Mutational analysis of a minibinder against a HicB family protein

Target, a HicB family protein from Alphaproteobacteria: MTTSLEYMGCTGSVEFSAEDGVFHGRLLAIRDLVTYEADDRHGLTAAFREAVDDYLALVGEDTQRPHDGATSNDAADTS

Starting minibinder, 94 residues: SPRMAYFIIYKNDDGLRLRIKFRGDDKLDIFFTKVLREFKKLYREEREEFEESFRRLLKLMKKLFKEDGSITYTQFINIIIAFYELFKEFRRRR

The site combines an exposed strand, a neighboring helix and acidic loops. The binder's first strand pairs with the backbone of target L33, T35, E37 and D39, while its side chains reach the helix bearing target E50, D54 and L58. The start of the binder's third helix meets target D20, H24 and E37.

All structures and binding changes described here are computed predictions, not experimental observations. Each variant is compared with the parent sequence, the best design up to that point. Residues belong to the binder unless marked as the target's.

(1) The F7L/Y10R variant shows better predicted binding and becomes the parent sequence. On the first strand, L7 keeps the backbone hydrogen bond to target T35. R10, like the tyrosine, lies against target D32, L58 and V59, but adds salt bridges to target D32 and D62. A long, positively charged side chain plausibly suits this acid-flanked hydrophobic patch, although the pose shifts and neither mutation is isolated.

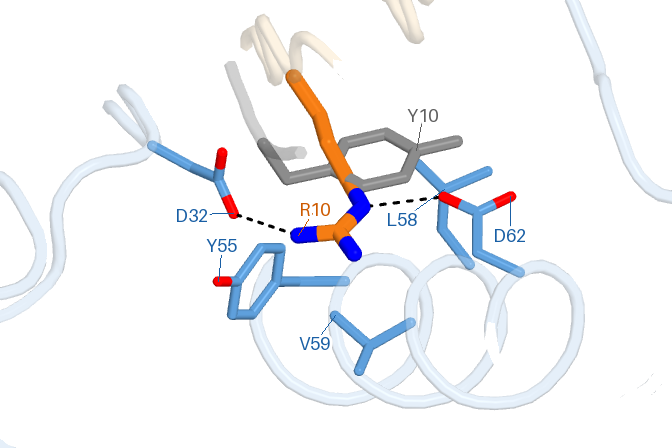
Y10R beside target D32, Y55, L58, V59 and D62, with the old side chain gray, the new one orange and target residues blue. Only one of the repeated predictions is pictured each time, with dashes for its possible hydrogen bonds; a bond that most other predictions lack is treated as absent in the text.

(2) The short version for S1Y/Y6W/E38N/T74R: binding is predicted to worsen. On the first strand, W6 preserves the tyrosine's contacts and also reaches target A47. In the third helix, R74 hydrogen-bonds to target D20 and H24, where the parent's T74 has no lasting contact. Positions 1 and 38 stay off the interface. The pose shifts, and the added contacts do not explain the decline.

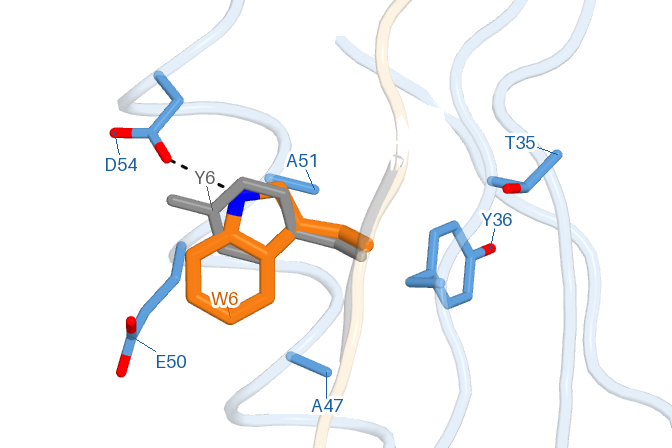
Y6W with target T35, Y36, A47, E50, A51 and D54.

(3) The Q75M variant brings no predicted gain or loss and is not retained. In the current pose, neither glutamine nor methionine at this third-helix position engages the target consistently, which may explain the indifference.

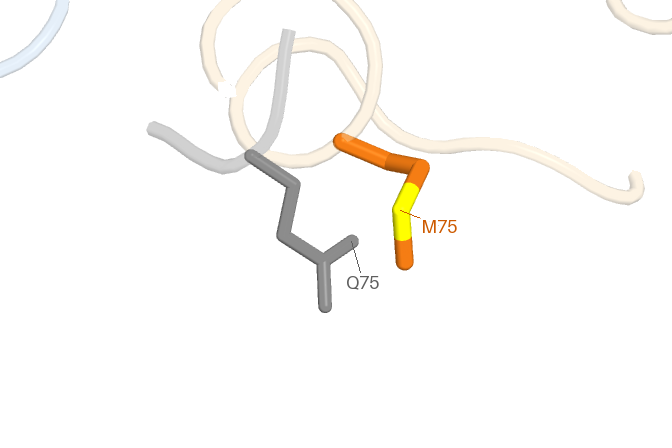
Q75M, with no target residue near enough to draw.

(4) The binder with M4S is a comparable predicted hit to the parent sequence, which stands. At the start of the first strand, methionine touches target A38 and A47, whereas the shorter serine reaches only target A38. The pose shifts, and the extra hydrophobic contact appears dispensable.

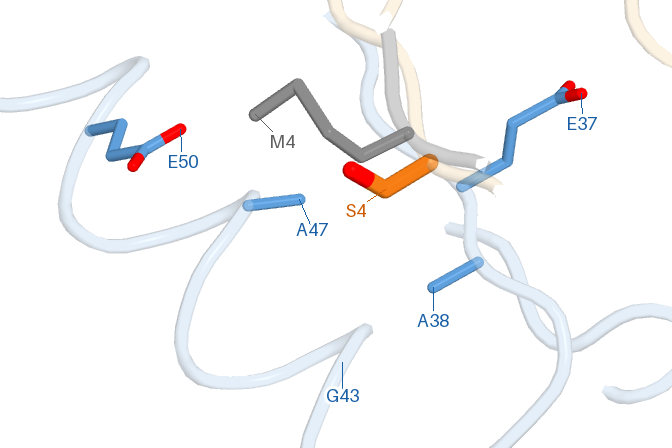
M4S with target E37, A38, G43, A47 and E50.

(5) The S1G/I8M variant shows far poorer predicted binding and cannot be placed reliably on the target. In the parent, S1 is unengaged, while I8 on the first strand sits among target V34, D54 and Y55. Losing a β-branched, strand-favoring residue there is the likelier cause, though this is an inference.

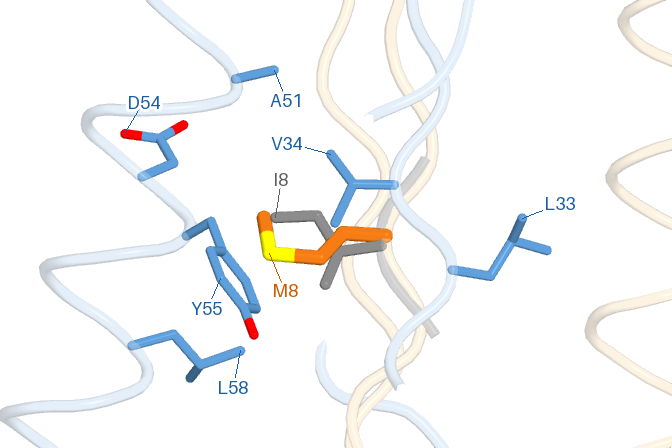
I8M with target L33, V34, A51, D54, Y55 and L58.

(6) In short, R3K/F22D/Y73K/T74V is expected to bind better, and all four mutations are carried forward. The pose shifts and positions 73 and 74 rejoin the interface, both making backbone hydrogen bonds to target D20. K73 offers the acidic loop a complementary charge, pairing with target E19, and V74 rests against target H24. K3 keeps the backbone pairing with target D39 without arginine's salt bridge, and D22 gives up marginal contacts with the target's tail. The third-helix contacts are a plausible, unisolated source of the gain.

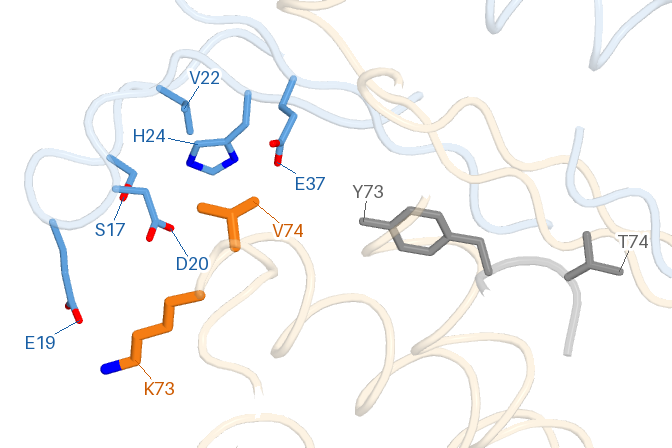
T74V and Y73K with target S17, E19, D20, V22, H24 and E37, the old binder overlaid on the new pose.

(7) The T72A/Q75M variant is dropped, with weaker modelled binding. In the parent, T72 in the loop and Q75 in the following helix both hydrogen-bond to target E37, and T72 also touches target D20. Neither replacement holds a contact, so removing both donors to that carboxylate probably loosens this end of the interface.

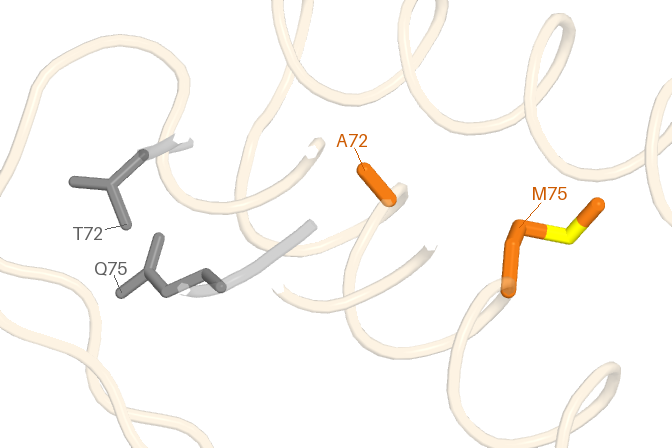
T72A and Q75M, the old binder overlaid on the new pose, with no target residue near enough to draw.

(8) The binder with M4E/L16G/I20M/Q75E is a far weaker predicted hit than the parent sequence and has no dependable pose. Glutamates replace M4, which lies against target A38, A46 and A47, and Q75, which hydrogen-bonds to target E37. Charge repulsion may contribute. L16 and I20 lack stable target contacts, but changing them, particularly to glycine, could destabilize the second strand.

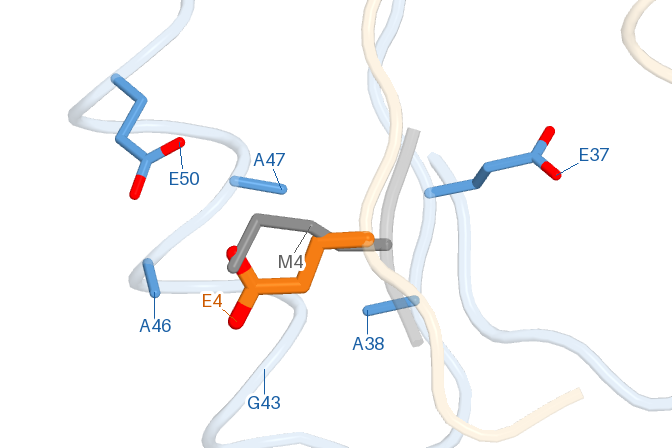
M4E with target E37, A38, G43, A46, A47 and E50.

(9) The M4S/I9L variant shows better computed binding and becomes the parent sequence. S4 keeps contact with target A38 but loses target A46 and A47. L9 retains the backbone pairing with target L33, while side-chain packing there passes to L7. L18 also pairs with target A75 in the tail. The earlier neutrality of M4S points toward I9L, but that comparison involves a different parent.

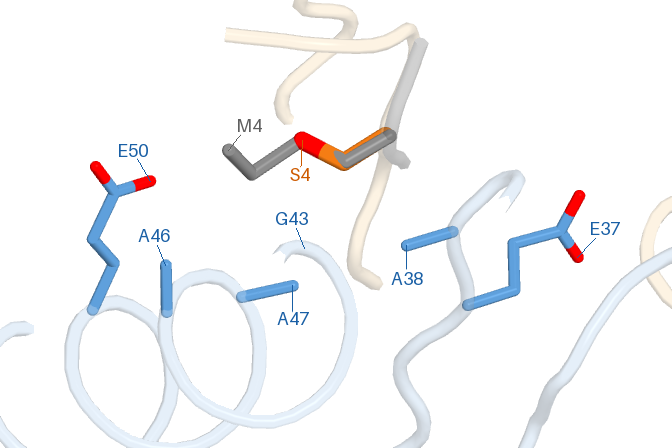
M4S with target E37, A38, G43, A46, A47 and E50.

(10) The short version for L36F/F90R: much worse predicted binding. The first helix loses a glancing contact between L36 and target D74, and the third loses the packing of F90 against target T78. L18 also releases target A75. These tail contacts may not explain so large a loss, and altered packing within the binder is another possibility.

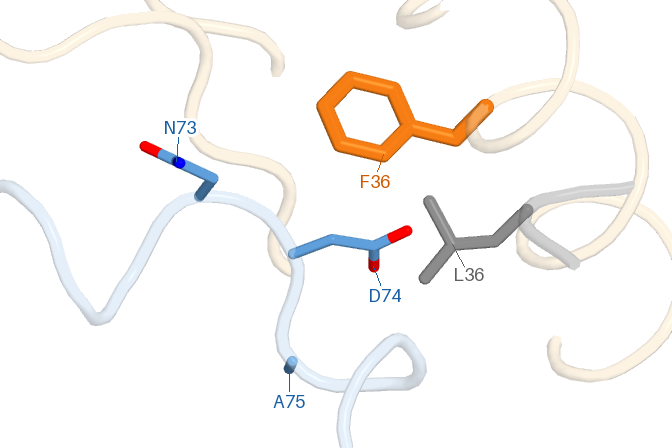
L36F with target N73, D74 and A75.

(11) The Q75M variant is a keeper, predicted to bind the target better. Methionine gives up glutamine's hydrogen bond but still lies against target E37. T72 gains packing with that glutamate, and N12 with target D62. The benefit evidently depends on context: position 75 now touches the target, unlike in variant 3, and T72 remains available as a donor, unlike in variant 7.

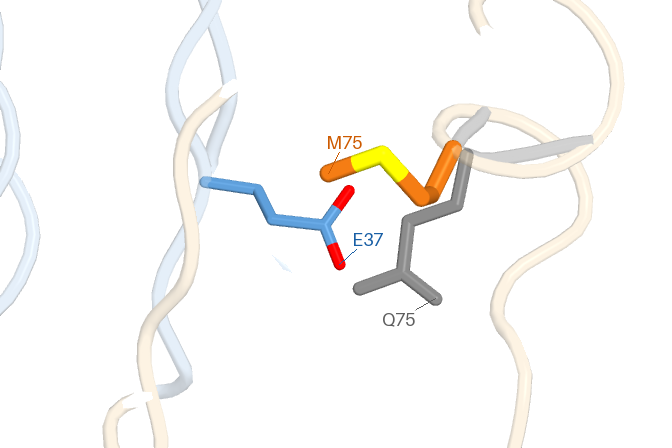
Q75M with target E37.

(12) The binder with K3L/R10L/K73R/N78R is a weaker predicted hit than the parent sequence. L10 finds hydrophobic partners in target Y55 and L58 but forfeits the salt bridges to target D32 and D62. In the third helix, R78 loses asparagine's hydrogen bond to target T35. Positions 3 and 73 keep their contacts, so the lost polar interactions are the likelier explanation.

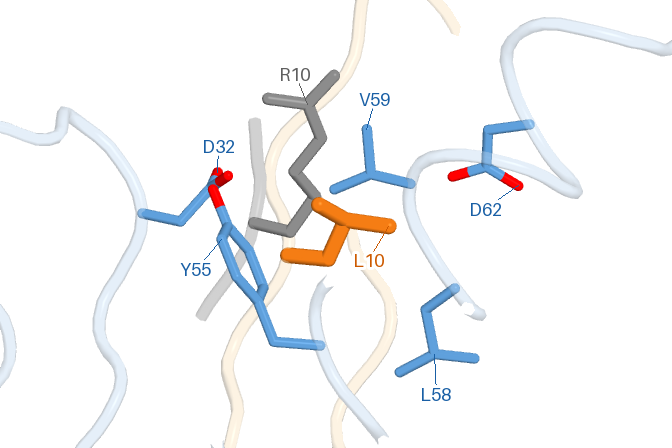
R10L with target D32, Y55, L58, V59 and D62.

(13) The R19H/I81E variant shows far poorer modelled binding. On the second strand, R19 only grazes target D54 and L58, and histidine grazes just the former. In the third helix, E81 trades slight contact with target L33 for a salt bridge to target R26. The pose shifts and N78 loses its hydrogen bond to target T35, suggesting that a charge at this hydrophobic position is disruptive despite finding a partner.

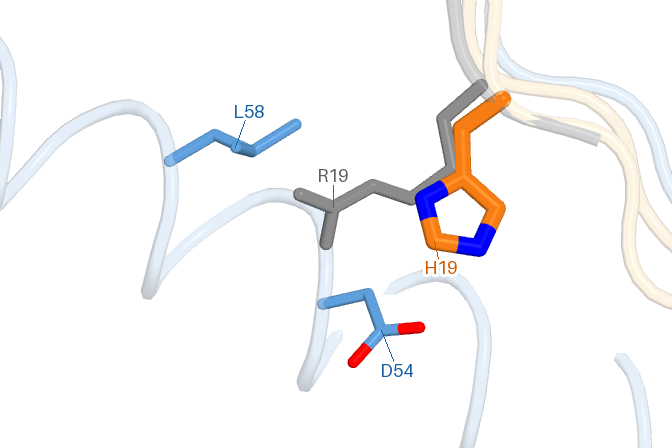
R19H with target D54 and L58.

(14) In brief, K3E/A5Q/R10E/R19K is predicted to bind far worse, and no reliable pose emerges. In the parent, K3 and A5 pair with the target through their backbones, and R19 is peripheral. R10E reverses the charge that bridges target D32 and D62, while K3E adds an acid near target D39. Repulsion is a reasonable inference, though the mutations are not separated.

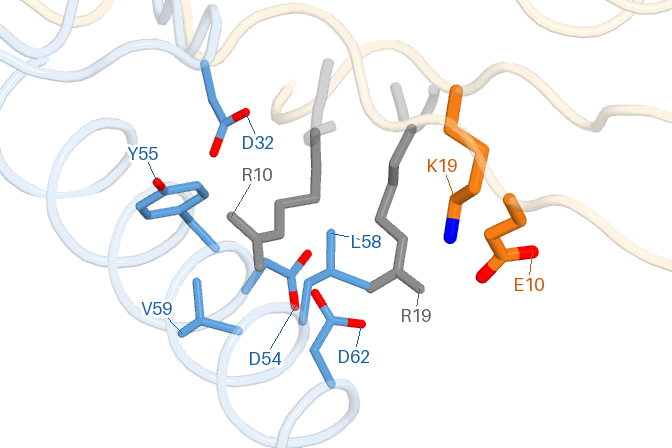
R10E and R19K with target D32, D54, Y55, L58, V59 and D62, the variant overlaid on the earlier design's pose.

(15) The K11L/A82S variant is dropped, with much weaker predicted binding. At the end of the first strand, the backbone hydrogen bond between K11 and target D32 gives way to a faint contact. In the third helix, S82 newly brushes target L33. The pose shifts and R23 loses its salt bridge to target E50, so the disturbance extends beyond the mutated sites. Either mutation could be responsible.

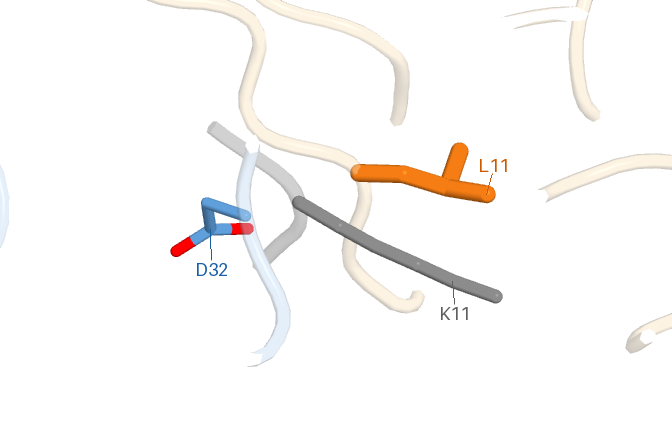
K11L with target D32.

(16) The binder with R19H/R55E is a comparable predicted hit to the parent sequence and is not adopted. Position 19 stays marginal beside target D54, and position 55 in the second helix remains off the interface. This tolerance of R19H implicates I81E in the loss seen in variant 13.

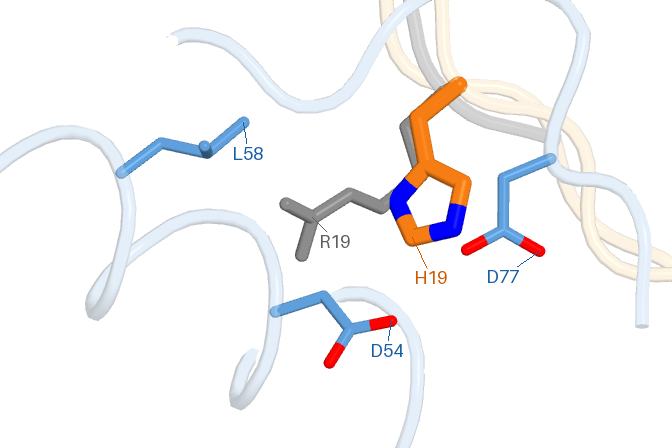
R19H with target D54, L58 and D77.

(17) The K3E/I8V/R10Y/R17E variant shows poorer predicted binding. E3 keeps its backbone pairing with target D39, while the smaller V8 no longer reaches target D54. Y10 packs broadly and hydrogen-bonds to target D62 but lacks arginine's salt bridges, and E17 on the second strand loses the bridge to target E61. The pose shifts, and a worse charge match with the acidic surface probably contributes.

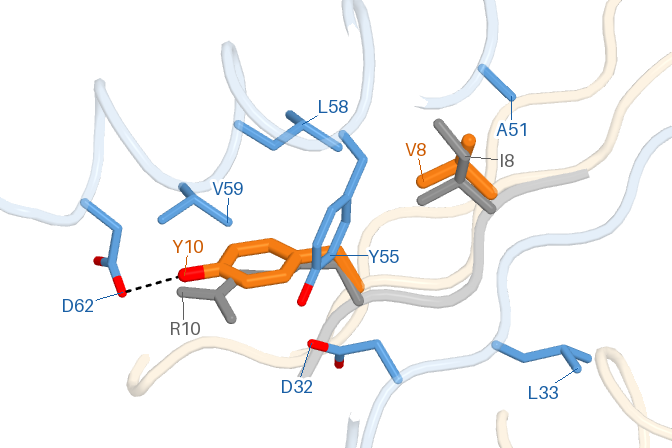
R10Y and I8V with target D32, L33, A51, Y55, L58, V59 and D62.

The best design is variant 11, which carries R3K, M4S, F7L, I9L, Y10R, F22D, Y73K, T74V and Q75M. It is predicted to bind far better than the starting design, and its interface is modelled with confidence.

Final sequence: SPKSAYLILRKNDDGLRLRIKDRGDDKLDIFFTKVLREFKKLYREEREEFEESFRRLLKLMKKLFKEDGSITKVMFINIIIAFYELFKEFRRRR

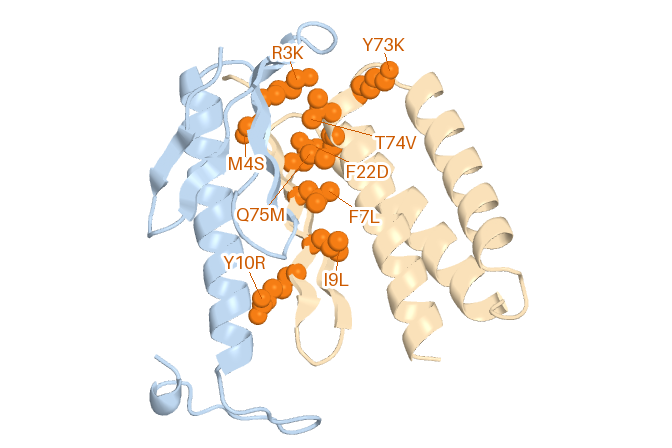
The final complex, with the target pale blue, the binder pale orange and side chains that differ from the start as orange spheres.

The predictions favor a binder whose residues 3, 5, 7 and 9 pair with the target's exposed backbone, with leucines at 7 and 9. A small serine suffices at 4. Toward the target helix, the favored design presents a hydrogen-bonding aromatic, Y6, and a branched hydrophobic residue, I8. Basic side chains meet the surrounding acids: R10 with target D32 and D62, R17 with target E61, R23 with target E50, and K73 with target E19. Around the third helix, nonpolar V74 and M75 cover target H24 and E37, supported by hydrogen bonds from T72 to target E37 and from N78 to target T35.

The predictions disfavor variants that remove the positive charge at 10, add acids facing the target's acids, or strip both donors from target E37. They also argue for preserving I8, K11, L36, I81 and F90, although all these cautions rest on variants with several mutations.